The target is a DUF3293 domain-containing protein from an Actinomycetes bacterium, possibly a single domain of it.

Target sequence: MQPEEISAELLAMYGETVVEIFLDGETLSYQELHAIWKCDFYMITAANPYSQLLTDEENKARNQSLHVELSNISELILPAIGRDQSSDWSEHGWVLPSRDPSPLIDLARKFQQNAIFKFSEGGKQVISCL

Starting nanobody (VHH), numbered sequentially along the chain: QVQLQESGGGLVQAGGSLRLSCAASGHTKSIAYVGWFRQAPGKEREFVGAIVWKPGYTSYADSVKDRFTISRDNAKNTVYLEMNNLKPEDTAVYYCAATRSSGADVYDPNEFEYWGQGTQVTVSS

All structures and effects on binding described here are predicted by computation, and none has been measured.

## Trial 1: position 57

The substitution is Y to M at position 57, in the binder's CDR2. The tyrosine rests against the target's loop residues N48, S51, L53 and W89. Predicted binding is much weaker, and the starting design remains the current lead. The variant cannot be placed reliably on the target. Methionine is hydrophobic, but its flexible chain is probably a poor stand-in for a broad, flat ring.

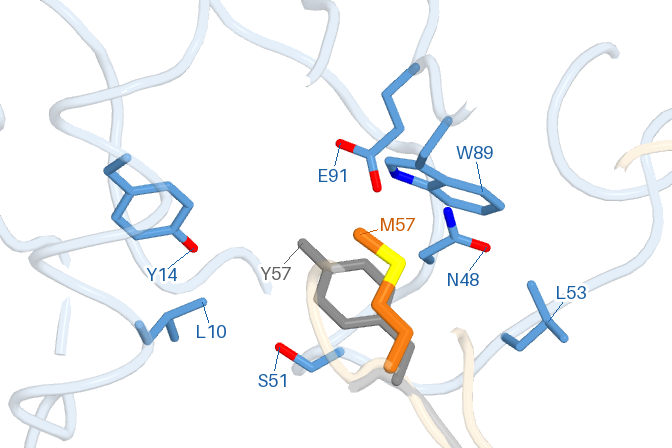
Y to M at position 57 near the target's N48, S51, L53 and W89, with the old side chain gray, the new one orange and target residues blue. Only one of the repeated predictions is pictured each time, with dashes for its possible hydrogen bonds; some don't hold up in repeat predictions, and the text doesn't count them.

## Trial 2: position 57

The same binder tyrosine, lying between the target's N48–L53 loop and W89, is changed again: Y to K at position 57. The calculation strongly disfavors it, and no dependable binding mode emerges. Lysine has length, but it likely leaves the ring's space poorly filled while bringing a charge close to nonpolar side chains.

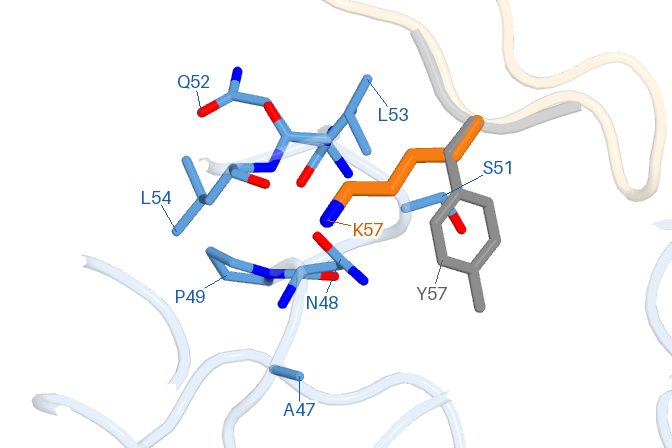
Y to K at position 57, laid onto the earlier design's pose, with the target's N48, S51, Q52 and L53.

## Trial 3: position 57

Y to N at position 57 puts a short amide where the binder's ring meets both polar target residues (N48, S51) and nonpolar ones (L53, W89). Predicted affinity is far lower, and the variant's placement is uncertain. Asparagine can form hydrogen bonds, but that ability apparently does not make up for the lost hydrophobic surface.

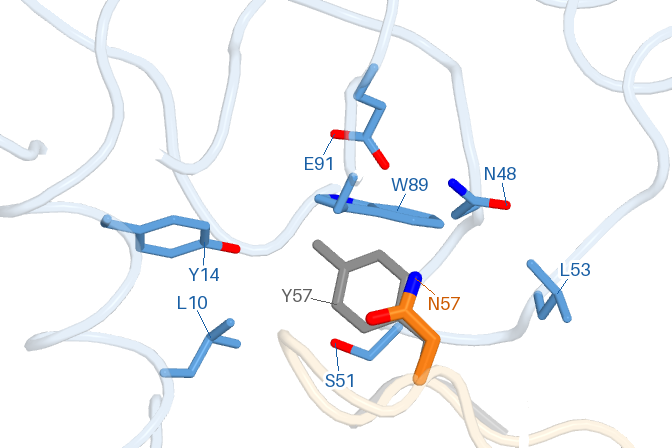
Y to N at position 57, laid onto the earlier design's pose, with the target's Y14, N48, S51, L53 and W89.

## Trial 4: position 57

Y to G at position 57 removes the binder side chain that spans the target's N48, S51, L53 and W89. The predicted effect is strongly negative, again with no trustworthy model of the complex. Glycine is too small to clash, so the missing ring is the likely cause, perhaps together with a looser CDR2 backbone.

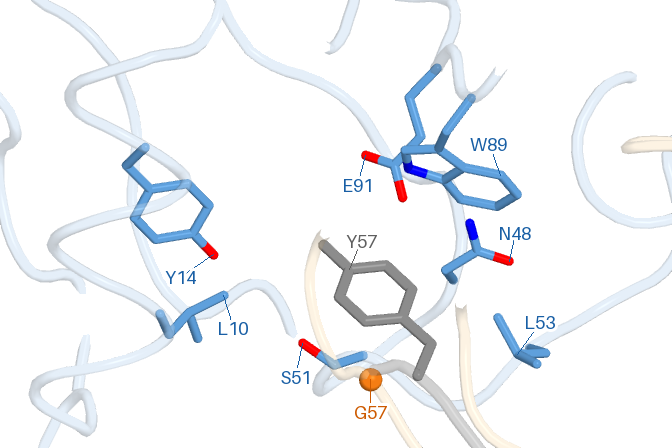
Y to G at position 57, with the target's N48, S51, L53 and W89.

## Trial 5: position 102

In the binder's CDR3, the substitution is S to G at position 102. The serine only grazes the target's D88. This variant is expected to be a much stronger binder and becomes the current lead.

G102 forms a hydrogen bond to the target's D88 through its backbone. Elsewhere, the binder's Y33 gains packing and a hydrogen bond with the target's W89, and the binder's Y57 gains a hydrogen bond to the target's Y14. The binder's K54 gives up its salt bridge to the target's D84 and its hydrogen bond to S86. Having no side chain may let CDR3 approach D88 more closely, so that the binder settles better around W89.

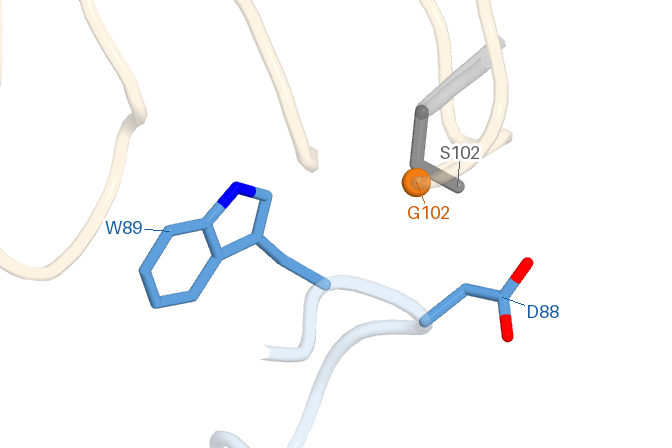
S to G at position 102, with the target's D88 and W89.

## Trial 6: positions 32 and 58

Two binder substitutions come together: A to L at position 32 in CDR1, and T to S at position 58 in CDR2. A32 lightly contacts the target's S87 and W89, while T58 makes backbone-to-backbone hydrogen bonds with the target's S51 and L53. The pair is heavily disfavored by the calculation and is dropped.

No reliable complex is obtained, and the two effects cannot be separated. Leucine may be too long for the space beside W89. Serine keeps the same backbone groups, but without threonine's branching it may hold them less firmly in an extended shape.

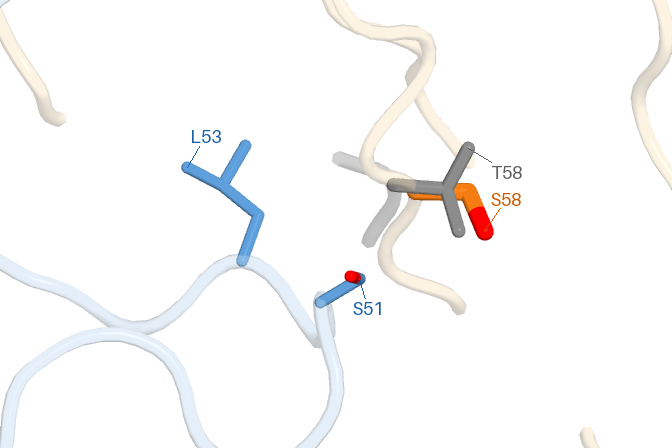
T to S at position 58, with the target's S51 and L53.

## Trial 7: position 55

P to M at position 55 alters a CDR2 residue of the binder that sits against the target's W89 and helical M13. Predicted affinity is higher, so M55 joins G102 in the current lead.

The methionine keeps both partners and also reaches the target's Y14. A longer, adaptable nonpolar chain plausibly fills this hydrophobic patch better than proline's compact ring. The gain comes despite the loss of a salt bridge between the binder's R72 and the target's E9.

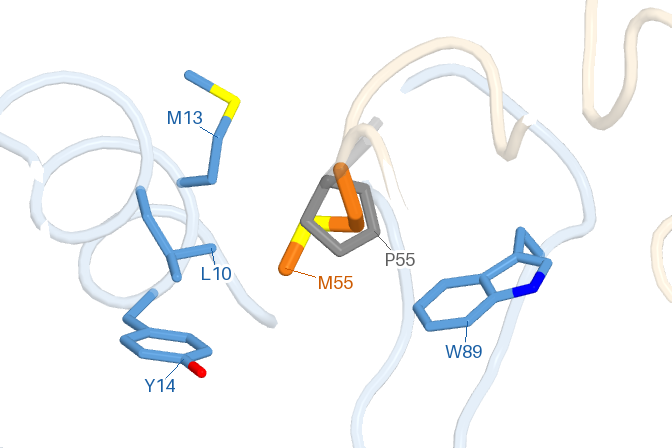
P to M at position 55, with the target's L10, M13, Y14 and W89.

## Trial 8: position 57

Y to R at position 57 is made in the current lead, where the binder's tyrosine still contacts the target's N48, S51, L53 and W89. Predicted binding is far weaker, and the tyrosine stays. The variant has no well-defined position on the target. Arginine does end in a flat group, but a charged one on a flexible stalk, which seems unable to do the aromatic ring's job.

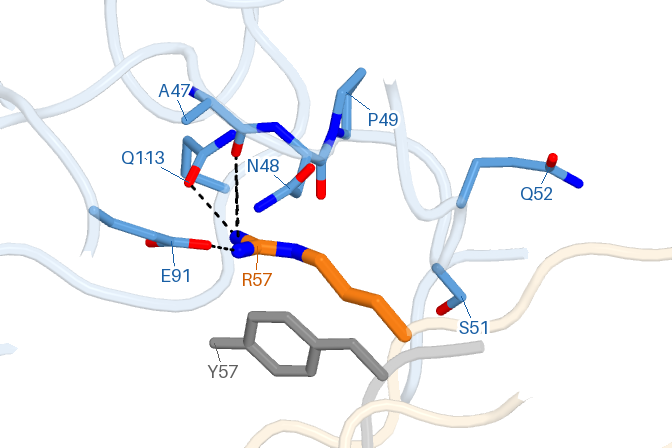
Y to R at position 57, with the target's N48, S51, Q52, E91 and Q113.

## Trial 9: positions 58 and 102

This trial combines T to R at position 58 with G to P at position 102. The binder's T58 pairs with the backbone of the target's S51 and L53, and its G102 bonds through its own backbone to the target's D88. Together they have a large negative predicted effect, and neither is kept.

The complex cannot be modelled with confidence. Proline lacks a backbone NH and restricts the loop's shape, which could undo the approach to D88. Arginine could equally disturb the backbone pairing at position 58, so neither can be blamed alone.

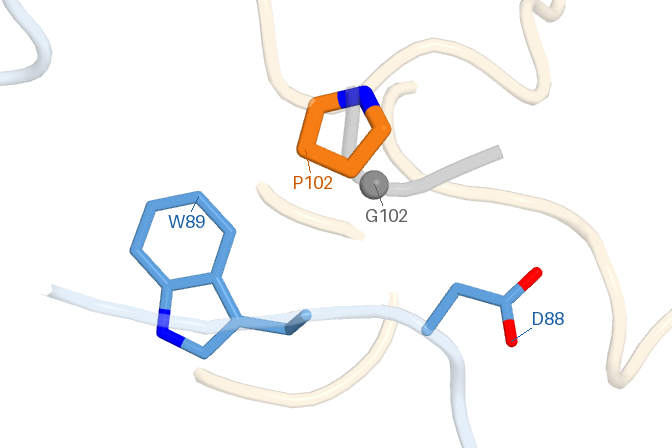
G to P at position 102, with the target's D88 and W89.

## Trial 10: positions 30 and 100

The substitutions are S to N at position 30 in CDR1 and R to N at position 100 in CDR3. The binder's S30 skims the target's S86 and S87, and its R100 is in marginal contact with the target's D88. Predicted affinity is essentially unchanged, and the current lead stands.

Both asparagines keep the same faint contacts. These positions appear to lie at the rim of the interface, and the arginine's charge seems to contribute little despite the nearby aspartate.

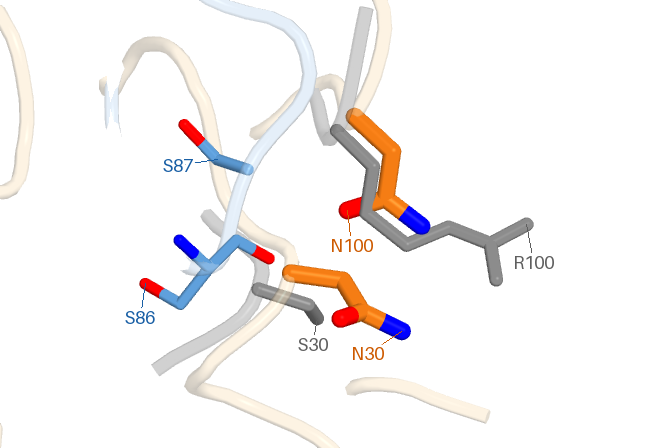
S to N at position 30 and R to N at position 100, with the target's S86 and S87.

## Trial 11: positions 30 and 32

Both substitutions fall in the binder's CDR1: S to E at position 30 and A to V at position 32. The serine brushes the target's S86 and S87, and the alanine brushes S87 and W89. The calculation favors this pair, and both are carried into the current lead.

V32 now sits firmly against the target's D88 and W89, while E30 stays as peripheral as the serine was. The binder loses hydrogen bonds from the K29 backbone to the target's S86 and from Y33 to W89. The contacts suggest that valine fills a small gap, one that the longer leucine of trial 6 may have overfilled. Neither was tried alone, however, and E30 may share in the gain.

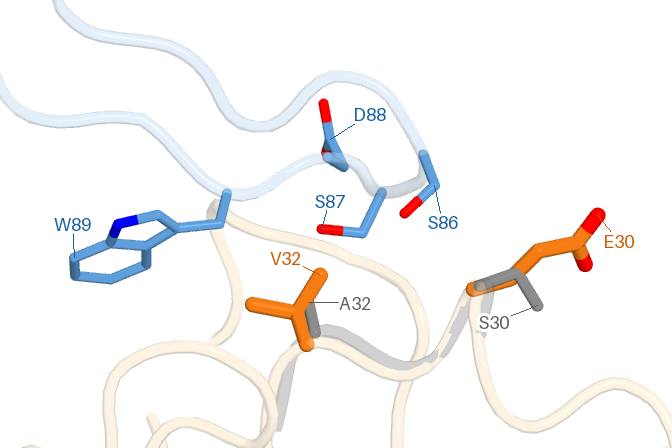
A to V at position 32 and S to E at position 30, with the target's S86, S87, D88 and W89.

## Trial 12: position 106

V to Y at position 106 enlarges a CDR3 side chain of the binder that leans on the target's L53. The predicted effect is about neutral, so valine is retained.

The tyrosine lies along the target's L53, L54 and T55 and forms hydrogen bonds to the backbone of L53 and T55. These added contacts do not explain the flat result. Their benefit may be offset by the cost of stripping water from polar groups.

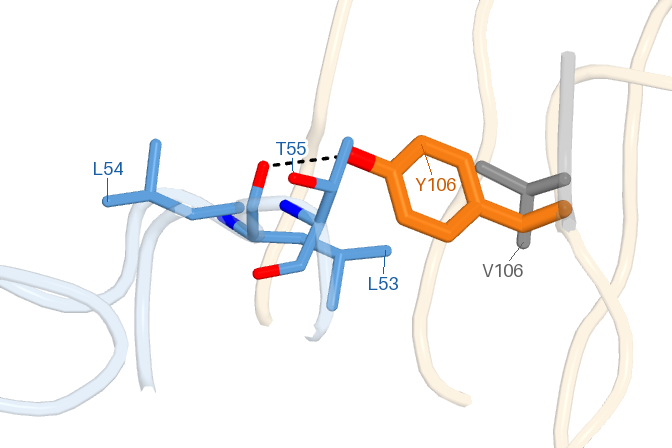
V to Y at position 106, with the target's L53, L54 and T55.

## Trial 13: positions 31 and 33

In the binder's CDR1, I to L at position 31 is paired with Y to W at position 33. I31 makes only slight contact with the target's S87, whereas Y33 lies against both L53 and W89. The variant is expected to be a far weaker binder and is set aside.

The binder adopts a different pose, in which W33 meets the target's L76 and L31 has no consistent partner. The larger indole may not fit where the tyrosine did, though a contribution from the leucine cannot be excluded.

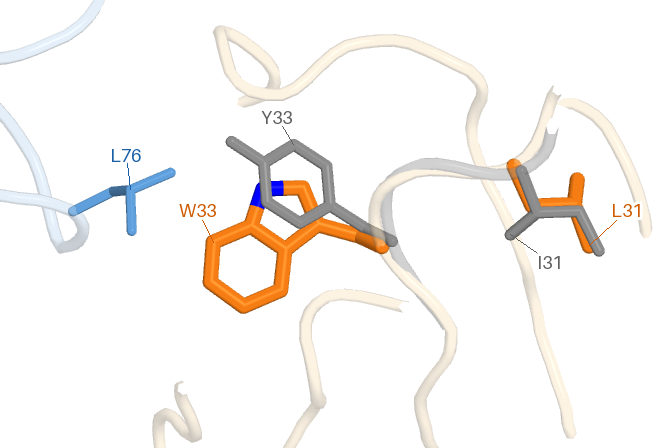
Y to W at position 33 and I to L at position 31, with the old binder laid onto the new pose near the target's L76.

## Trial 14: position 29

K to L at position 29 replaces a CDR1 residue of the binder that just reaches the target's S86 and S87. Predicted binding stays about the same, and the current lead keeps its lysine. Leucine makes the same glancing contacts, probably because these small polar residues offer it little hydrophobic surface.

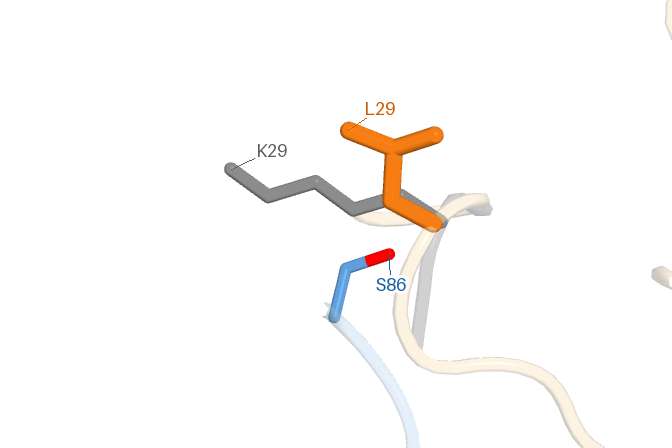
K to L at position 29, with the target's S86.

## Trial 15: position 102

G to D at position 102 adds an acidic side chain where the binder's backbone forms a hydrogen bond to the target's D88. Predicted affinity is lower, and glycine stays.

The aspartate presses against the target's D88 and W89 and forms hydrogen bonds with S90, including its backbone, but the backbone bond to D88 is gone. Repulsion between the two aspartates may add to the cost. Since serine also fares worse than glycine, the likeliest reading is that this spot suits a bare backbone.

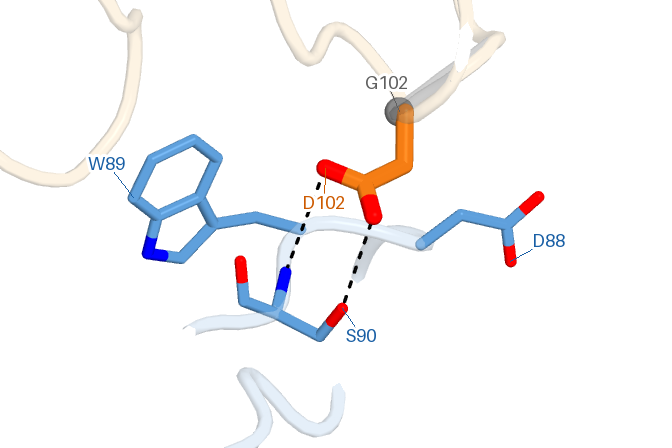
G to D at position 102, with the target's D88, W89 and S90.

## Trial 16: position 57

Y to V at position 57 puts a small, branched side chain in place of the binder ring that contacts the target's N48, S51, L53 and W89. The predicted effect is sharply negative, and the current lead is unchanged.

Valine contacts the target's N48, S51, Q52 and L53 but no longer reaches W89. The binder's M55 also shifts, trading the target's Y14 for L10. Tyrosine's advantage over all its replacements plausibly lies in a rigid ring wide enough to bridge the two target loops.

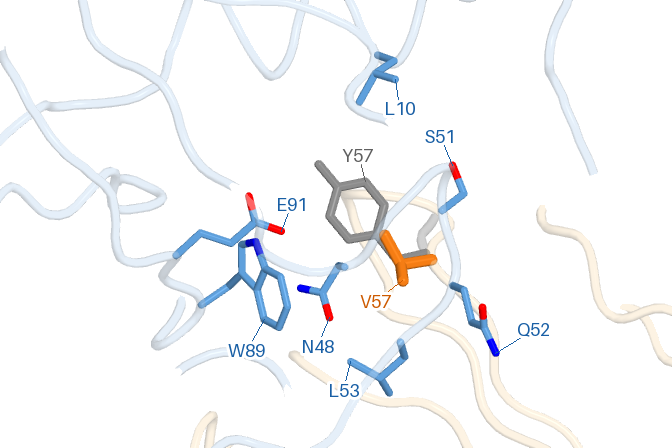
Y to V at position 57, with the target's L10, N48, S51, Q52, L53 and W89.

## The resulting design and what the target wants

The best design overall is the one from trial 11: QVQLQESGGGLVQAGGSLRLSCAASGHTKEIVYVGWFRQAPGKEREFVGAIVWKMGYTSYADSVKDRFTISRDNAKNTVYLEMNNLKPEDTAVYYCAATRSGGADVYDPNEFEYWGQGTQVTVSS

It carries S to E at position 30, A to V at position 32, P to M at position 55 and S to G at position 102. Its predicted binding is much stronger than the starting design's, and its interface is modelled with confidence.

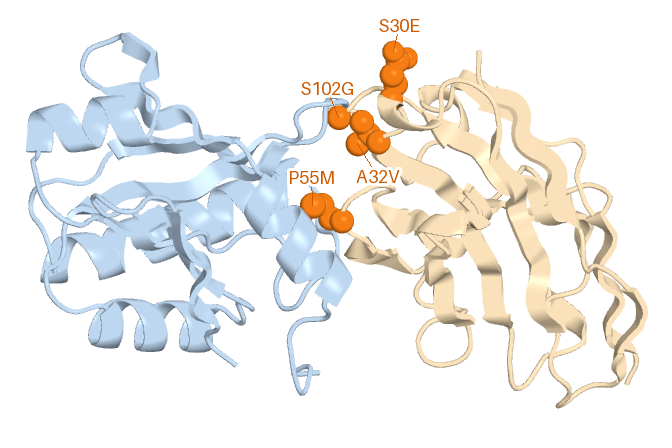
The whole final complex, with the target pale blue, the binder pale orange and the side chains that differ from the start as orange spheres.

The predictions favor a binder that encloses the target's L53 and W89. The binder's Y33, V52 and Y57 each contact both, with S59 and V106 adding to the cover on L53 and the T58 backbone pairing with the target's S51 and L53. At the edges, the binder's K54 again forms a salt bridge with the target's D84, framework N74 forms a hydrogen bond to the target's E9, and Y107 rests on the target's T55.

On the binder, the calculations most clearly favor tyrosine at position 57, though no other aromatic residue was tried there. They also favor a flexible hydrophobic chain at 55, reaching the target's M13, Y14 and W89, and glycine at 102 beside the target's D88. A compact nonpolar residue appears to suit 32, and Y33 and T58 are best retained, although the evidence for these three comes from paired substitutions. The changes tried at 29, 100 and 106 make little predicted difference.

The predictions argue against non-aromatic residues at 57, against side chains at 102 and, less certainly, against leucine at 32 or tryptophan at 33. Extra contacts alone do not raise predicted affinity here, and a close fit around the target's L53 and W89 appears to matter more.